# Nanobody substitutions against a T9SS sorting domain

A serine in a short loop of the target gathers hydrogen bonds from a run of consecutive nanobody residues. The target is a T9SS type A sorting domain-containing protein from Ignavibacteria. All structures and outcomes here come from computation, not measurement.

Target sequence: MNQPYSGSSYCSDHLGVLTYLKDGVLDVDAESSVYPDEFKLFQNYPNPFNPETMIEYTVPSIVSNITAFVQLKVYDSLGNEIATLVNEDKSAGNYEVRFDGTSLPSGIYFYKLIAGNYSETKKMMLIK

Starting nanobody: DVQLVESGGGLVHPGGSLRLSCAASGRTDSIGVMGWFRQAPGKDREFVAAIRLSDDSTYYADSVQGRFTISRDNDKNSVYLQMNSLKPEDTAVYYCAAEREDEITVWPEFYDYWGRGTQVTVSS

Here is the predicted structure of the unmutated complex.
């Protein structure tokens, strides 16, 4: 059975955001403040790393869409693509993804988050 | 802090040559890499070439490899871009850039210092 969905996301100042994701769950009381207000790419941790690190990013509630298409890719300093860590639709929330540098030489690497018009690049240092 | 001043831009026909100069002043002992970026109207700023000051190693974008040569003059804290075999697609504002770190990167957001740019126009 298809359920039509026409709700829109909204945000209260102190209570956080009730989202269209929660229309399918009729009563969501409390933790709407867990939904981010913006796309954001965080500095990896640990940094420097050996051989693994965690990369955190956020996906905000988007009034016109339930999800956003997110790409997170890793490059070397010269712009060669090393890995694709995320390449899929994501709902609003906080996300963490693991990057494994076991097969790579020590050096500086760059990771870039792209979602719609949002784009941000950060650097990380692999020290073996 | 650090000031970068470009010169040498201009109008040239296809197949011609130009030499860009970038003079660095101020706290130039803090600079690890100097290089060039360019921006055509309506496009993003793109990497052209860079030189690492510790060992003079260089790196070039694929689109300019074999046509452009980056070099420097230690005594004057100047970097040069010799541009040969110029094509209409080389038309852009060329920016000198510098970073404190001692590793060449193609990523403009990691360069610490920027010049105001010099226009290069390649037109028949």
């Amino acid at each position: 059975m298809n359920q039509p969905y026409s709700g829109s996301s909204y945000c209260s100042d102190h209570l956080g955001v009730l989202t269209y994701l929660k229309d399918g769950v009729l009563d969501v009381d409390a933790e709407s403040s867990v939904y981010p207000d913006e796309f954001k790419l965080f500095q990896n941790y640990p940094n420097p790393f050996n051989p693994e690190t965690m990369i955190e990013y956020t996906v905000p509630s988007i009034v016109s869409n339930i999800t956003a298409f997110v790409q997170l890719k890793v490059y070397d300093s010269l712009g060669n693509e090393i890995a694709t860590l995320v390449n899929e639709d994501k709902s609003a929330g906080n996300y963490e993804v693991r990057f494994d540098g076991t097969s790579l030489p020590s050096g500086i690497y760059f990771y870039k988050l792209i979602a719609g018009n949002y784009s941000e690049t950060k650097k990380m240092m692999l020290i073996k | 802090d650090v000031q970068l001043v470009e010169s040498g831009g201009g109008l040239v026909h296809p197949g011609g040559s130009l030499r860009l100069s970038c003079a660095a002043s101020g706290r130039t002992d803090s600079i690890g890499v100097m290089g060039w970026f360019r921006q055509a109207p309506g496009k993003d700023r793109e990497f052209v070439a860079a030189i690492r000051l510790s060992d003079d190693s260089t790196y070039y974008a694929d689109s300019v490899q074999g046509r452009f040569t980056i070099s420097r003059d230690n005594d004057k804290n100047s970097v040069y871009l010799q541009m040969n075999s110029l094509k209409p697609e080389d038309t852009a504002v060329y920016y000198c850039a510098a970073e404190r770190e001692d590793e060449i990167t193609v990523w403009p957001e990691f360069y610490d210092y920027w010049g105001r740019g010099t226009q290069v126009t390649v037109s028949s």

Numbering is sequential along each chain, with no antibody scheme applied. The serine is target S77, followed in its loop by L78 and G79. Strand residues Y75, D76, I108, F110, T121, K122 and K123 complete the site. The binder meets it mainly through CDR3, with Y59 reaching in from CDR2. Substitutions always refer to the binder, and each variant is compared with the working design, the best so far.

## Variant 1

Predicted binding after E101I, E103D and I104V: greatly reduced. In the starting CDR3, E101 forms a salt bridge with target K123, E103 and the I104 backbone hydrogen-bond to target S77, and E103 lies against target I108. Isoleucine cannot keep the salt bridge, and the other two side chains get shorter. No reliable pose emerges, and the three effects cannot be separated.

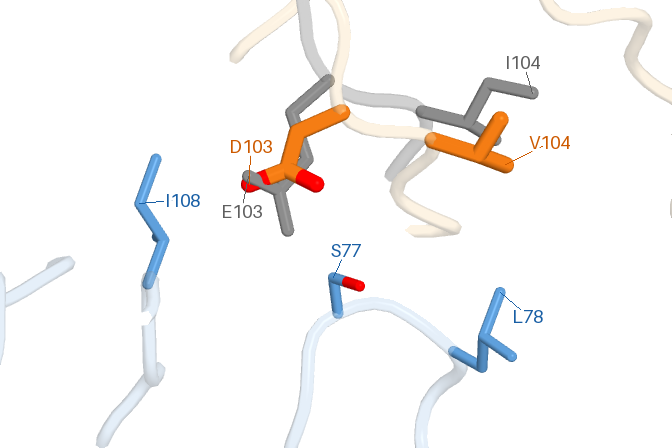
I104V and E103D near target S77, L78 and I108, with old side chains gray, new ones orange and target residues blue. Dashes in these pictures mark polar contacts in a single prediction; the text counts only contacts that most of the models share.

## Variant 2

Should G32Y and W107F be made, recognition of the target is expected to improve. Position 32, in CDR1, has no steady contact before or after. In CDR3, F107 keeps the tryptophan's packing against target Y75, G79 and F110, but gives up its contact with S77 and its hydrogen bond to the D76 backbone. The smaller ring may fit more easily, though neither substitution is tested alone. Both enter the working design.

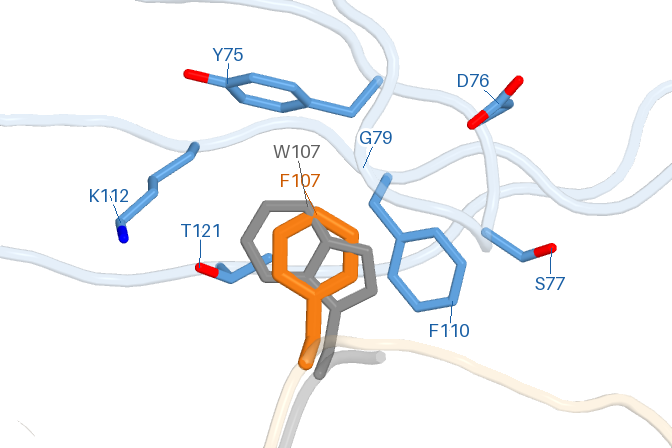
W107F among target Y75, D76, S77, G79 and F110.

## Variant 3

With Y59F and V106W, modelled binding deteriorates sharply. Binder Y59 and V106 both rest on target L78, and V106 also makes a backbone-to-backbone hydrogen bond with target S77. Tryptophan might crowd that close approach, but the tyrosine loses its hydroxyl at the same time, and the uncertain pose cannot settle which matters.

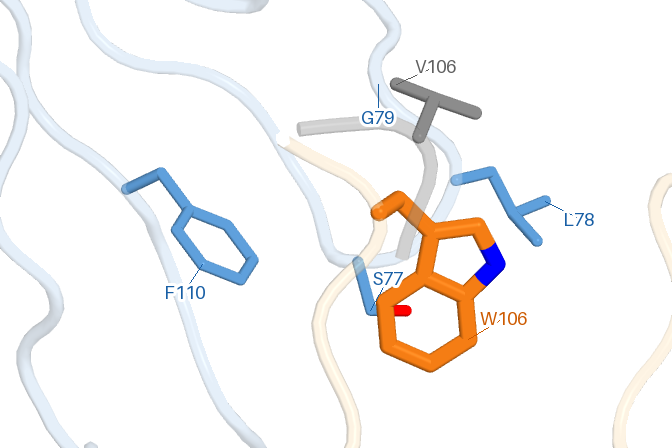
V106W beside target S77, L78 and G79.

## Variant 4

Predicted binding after Y59M: much weaker. The complex no longer has a dependable arrangement. Methionine is hydrophobic but flexible, so target L78 may need the broad, rigid face that tyrosine offers.

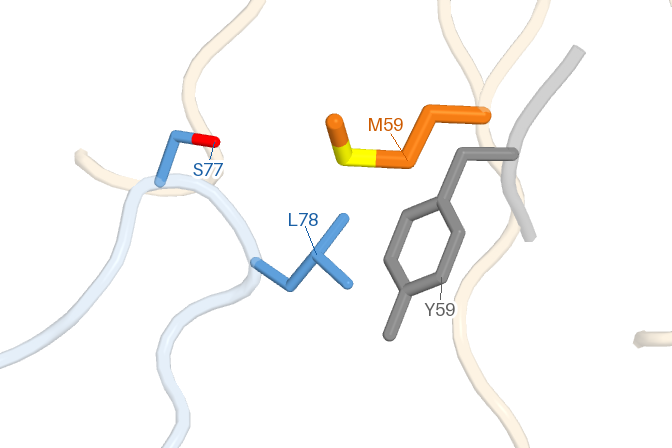
Y59M near target S77 and L78.

## Variant 5

If D29F, E103P and F107L are made, recognition is expected to fall steeply. Binder D29, in CDR1, has no steady contact to lose. Proline removes the glutamate's hydrogen bond to target S77 and constrains the backbone, while leucine replaces the ring lying on target Y75, G79 and F110. The variant cannot be placed reliably, and either CDR3 change could be responsible.

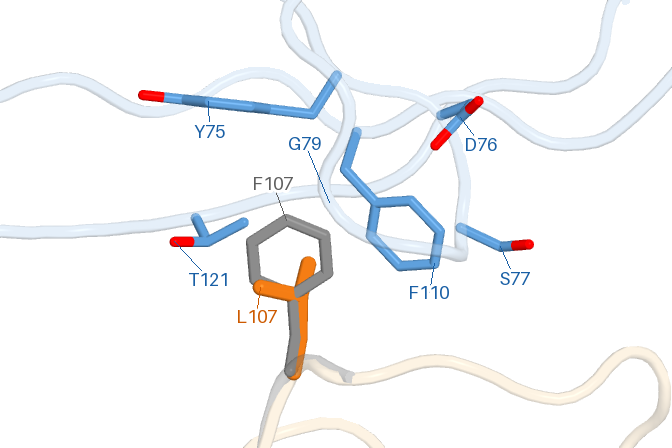
F107L laid onto the earlier design's pose, near target Y75, G79 and F110.

## Variant 6

With V106M, F107K and E109H, computed binding is far poorer. These CDR3 substitutions lengthen the side chain on target L78, put a charge against target Y75 and F110, and replace the glutamate that hydrogen-bonds to target T121. No trustworthy pose remains to distinguish them.

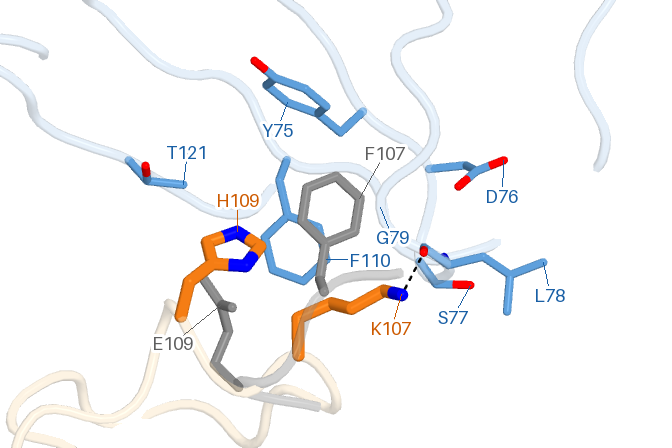
F107K and E109H near target Y75, F110 and T121.

## Variant 7

Predicted binding after Y59I: reduced. Isoleucine still packs against target L78, so the contacts alone do not explain the loss. As with methionine, an aliphatic side chain seems a poor substitute for the tyrosine ring.

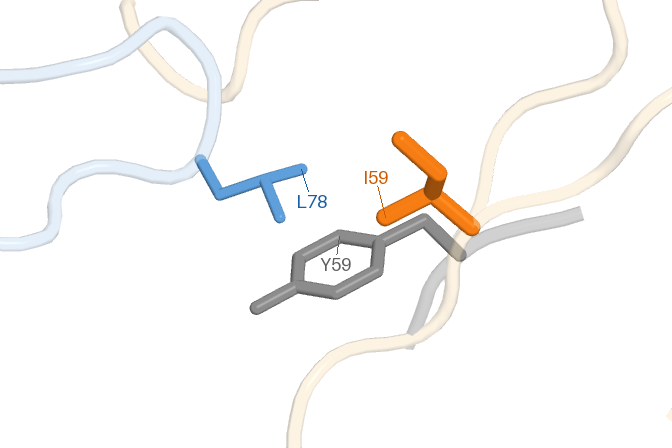
Y59I against target L78.

## Variant 8

Should D29S be made, recognition is expected to stay about the same. Neither aspartate nor serine steadily touches the target from this CDR1 position. The working design keeps D29.

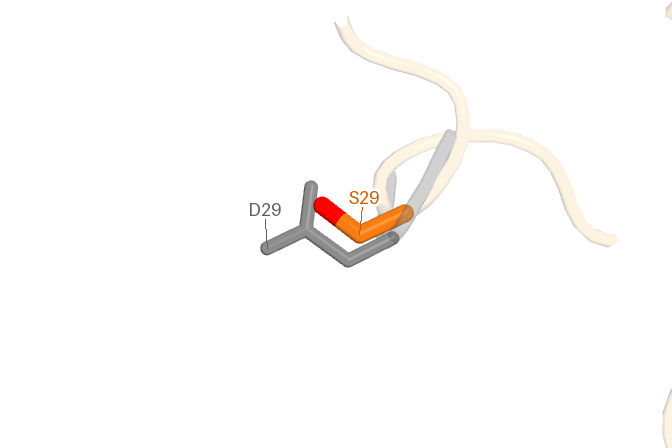
D29S, with no target residue close enough to draw.

## Variant 9

With E101N, modelled binding deteriorates. The salt bridge to target K123 gives way to a glancing contact. Asparagine is polar but neutral, which suggests that the lysine needs a negative charge opposite it.

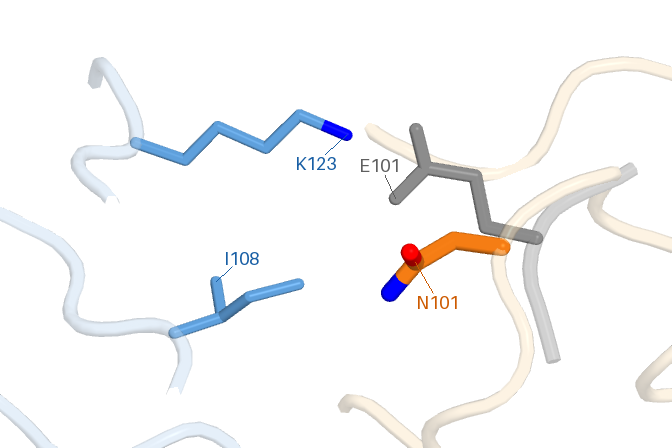
E101N near target I108 and K123.

## Variant 10

Predicted binding after Y59F and F107L: greatly reduced. One substitution removes a hydroxyl from the ring on target L78, and the other removes the ring on target Y75, G79 and F110. The pose becomes uncertain, and the effect of Y59F itself remains unknown.

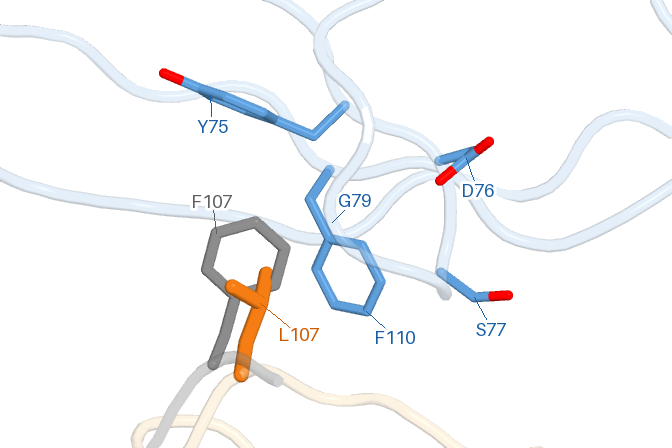
F107L near target Y75, S77, G79 and F110.

## Variant 11

If F107L is made alone, recognition is expected to drop sharply. No convincing complex forms, so this substitution could by itself account for variants 5 and 10. Tryptophan and phenylalanine both hold this position, suggesting that target Y75 and F110 favor a flat aromatic partner and that hydrophobicity is not enough.

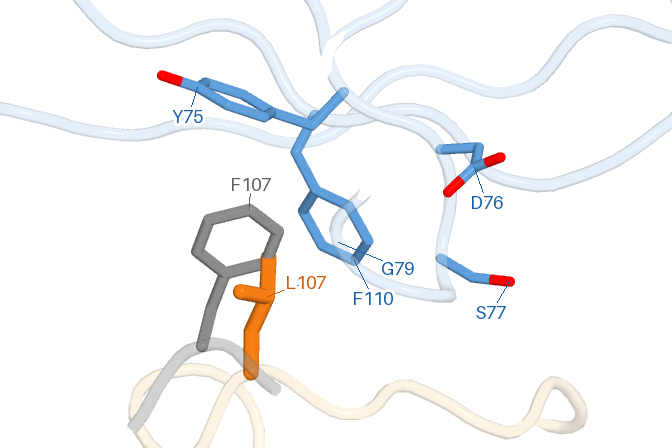
F107L beside target Y75, D76, G79 and F110.

## Variant 12

With D29S, E101D and T105M, computed binding improves. S29 makes no steady contact. D101 keeps the salt bridge to target K123 and adds packing on target I108. M105 trades the threonine's packing and hydrogen bond at target S77 for contact with target F110, a natural partner for its nonpolar chain.

Nearby, binder E103 gains a hydrogen bond to the target I108 backbone, binder F107 now touches target S77, and binder E109 stops packing on target T121. Since D29S alone changes little, the gain probably comes from one or both CDR3 substitutions. All three join the working design.

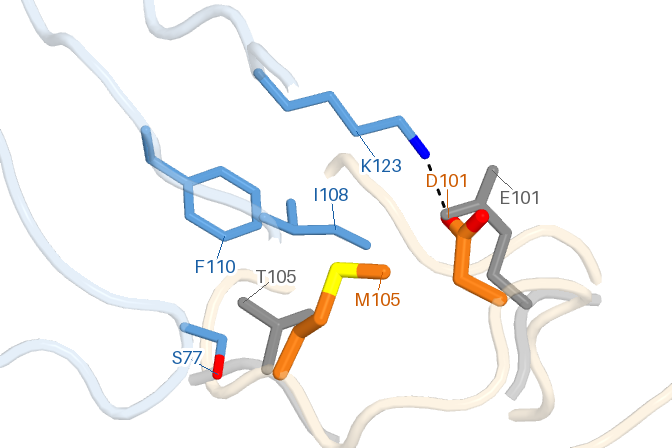
T105M and E101D near target S77, I108, F110 and K123.

## Variant 13

Predicted binding after Y59L, D101L and V106P: much weaker. The variant loses the ring on target L78 and the charge facing target K123. Proline also lacks a backbone NH, which could disrupt the pairing of position 106 with target S77. Any of these might explain why no stable placement is found.

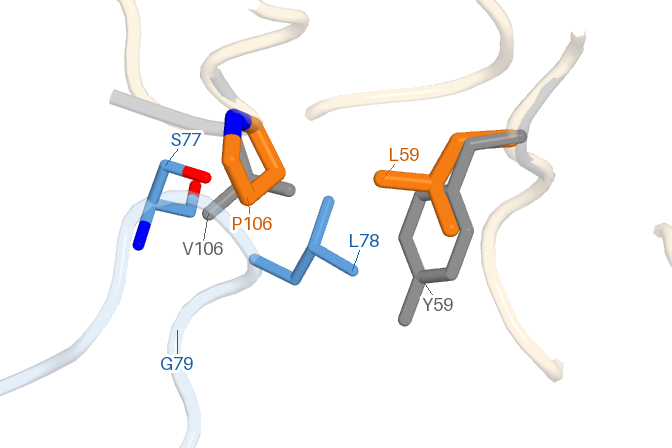
V106P and Y59L laid onto the earlier design's pose, near target S77, L78 and G79.

## Variant 14

Should E103L be made, recognition is expected to improve. Leucine keeps the packing on target S77 and I108 while giving up the glutamate's hydrogen bonds to both. Binder D101 also loses contact with target I108, and binder F107 with target G79. A plausible reason for the gain is that a nonpolar side chain suits the isoleucine surface and avoids the cost of stripping water from a carboxylate. L103 is carried forward.

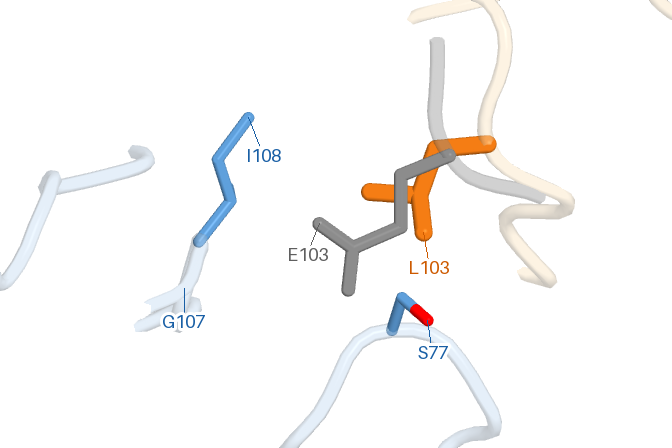
E103L beside target S77, G107 and I108.

## Variant 15

With F107L in the updated working design, modelled binding deteriorates sharply. The phenylalanine here lies on target Y75, S77 and F110, and replacing it again leaves no reliable pose. The new residues around it do not appear to compensate for the ring.

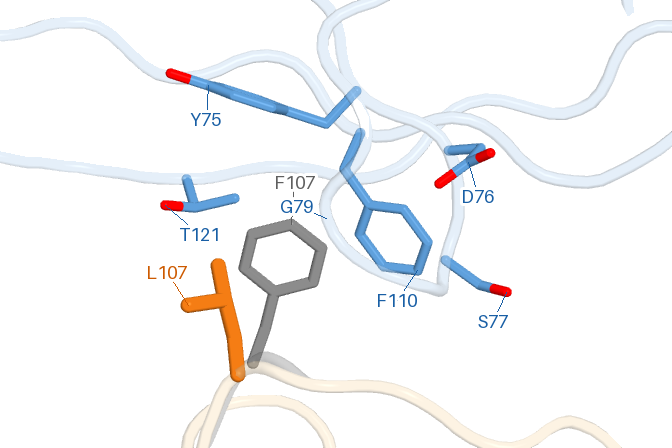
F107L laid onto the earlier design's pose, near target Y75, S77 and F110.

## Variant 16

Predicted binding after Y59I: greatly reduced. In variant 7 the isoleucine still reaches target L78, but now the whole arrangement is uncertain. The contacts do not show why the penalty is larger in this background.

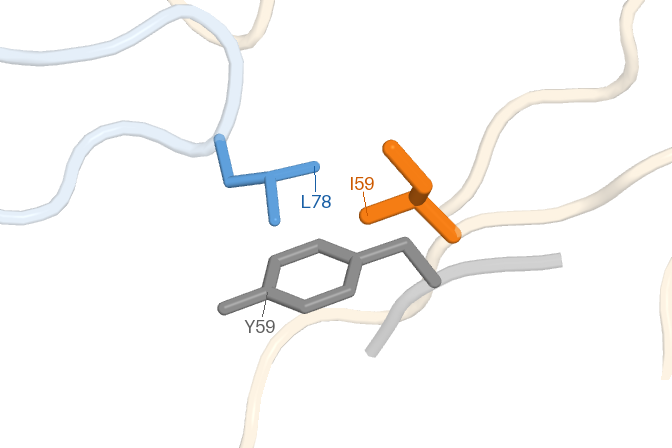
Y59I near target L78.

## Variant 17

If L103R, F107M and F110D are made, recognition is expected to fall steeply. Arginine brings a charge to target I108, and methionine removes the ring next to target Y75. Aspartate replaces binder F110, which spans target F110, T121, K122 and K123. Despite the nearby lysines, no credible pose results, and the cause cannot be narrowed to one substitution.

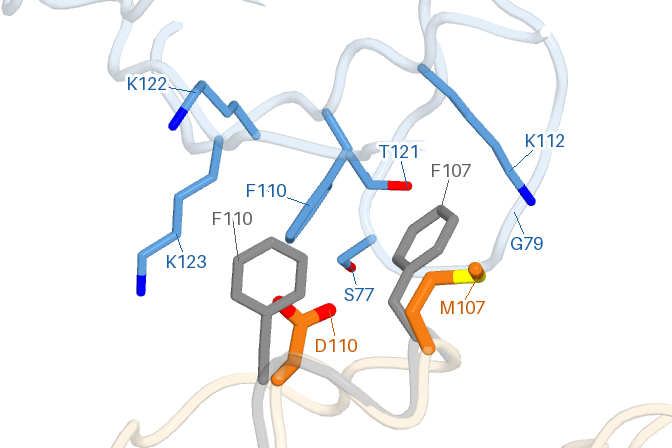
F107M and F110D laid onto the earlier design's pose, near target S77, F110, T121, K122 and K123.

## Variant 18

With E109A, computed binding is far poorer. Alanine cannot make the glutamate's hydrogen bond to target T121, and the complex loses its defined pose. That bond may anchor this end of CDR3, although the charge could also matter to the loop's shape.

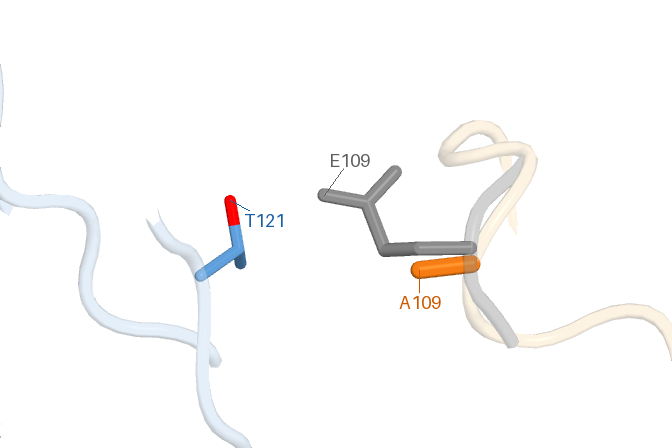
E109A laid onto the earlier design's pose, near target T121.

## The final design

The best design is variant 14, which carries D29S, G32Y, E101D, E103L, T105M and W107F. Its interface is modelled with confidence, and its predicted binding is far better than that of the starting nanobody.

Final sequence: DVQLVESGGGLVHPGGSLRLSCAASGRTSSIYVMGWFRQAPGKDREFVAAIRLSDDSTYYADSVQGRFTISRDNDKNSVYLQMNSLKPEDTAVYYCAAERDDLIMVFPEFYDYWGRGTQVTVSS

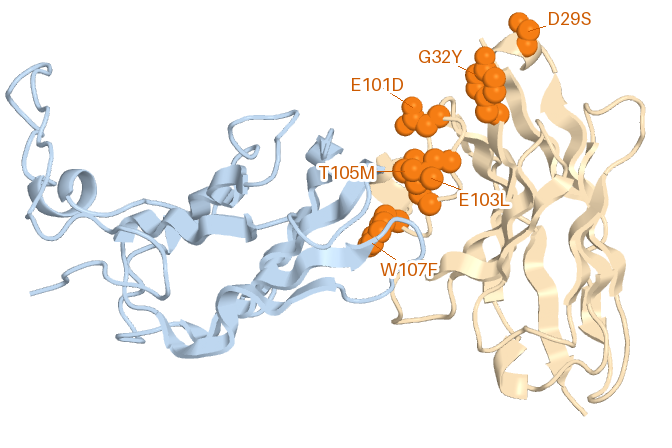
The final complex, with the target pale blue, the binder pale orange and side chains that differ from the start as orange spheres.

## What this target wants

The predictions favor an aromatic ring at binder 107 against target Y75 and F110, with phenylalanine in the best design, and tyrosine at binder 59 on target L78. They also favor an acid at binder 101 for target K123, glutamate at binder 109 for target T121, and leucine over glutamate at binder 103 beside target I108.

Other features belong to the best interface but are never tested singly. Binder I104 and V106 hydrogen-bond to target S77 through their backbones and pack on target L78. Binder M105 lies on target F110, and binder F110 covers that same ring along with target T121 to K123.

The predictions argue against leucine at binder 107, methionine or isoleucine at 59, loss of the charge at 101, and alanine at 109. Prolines in CDR3, and new charges at its nonpolar positions, appear only alongside other substitutions, so they are suspect on weaker evidence.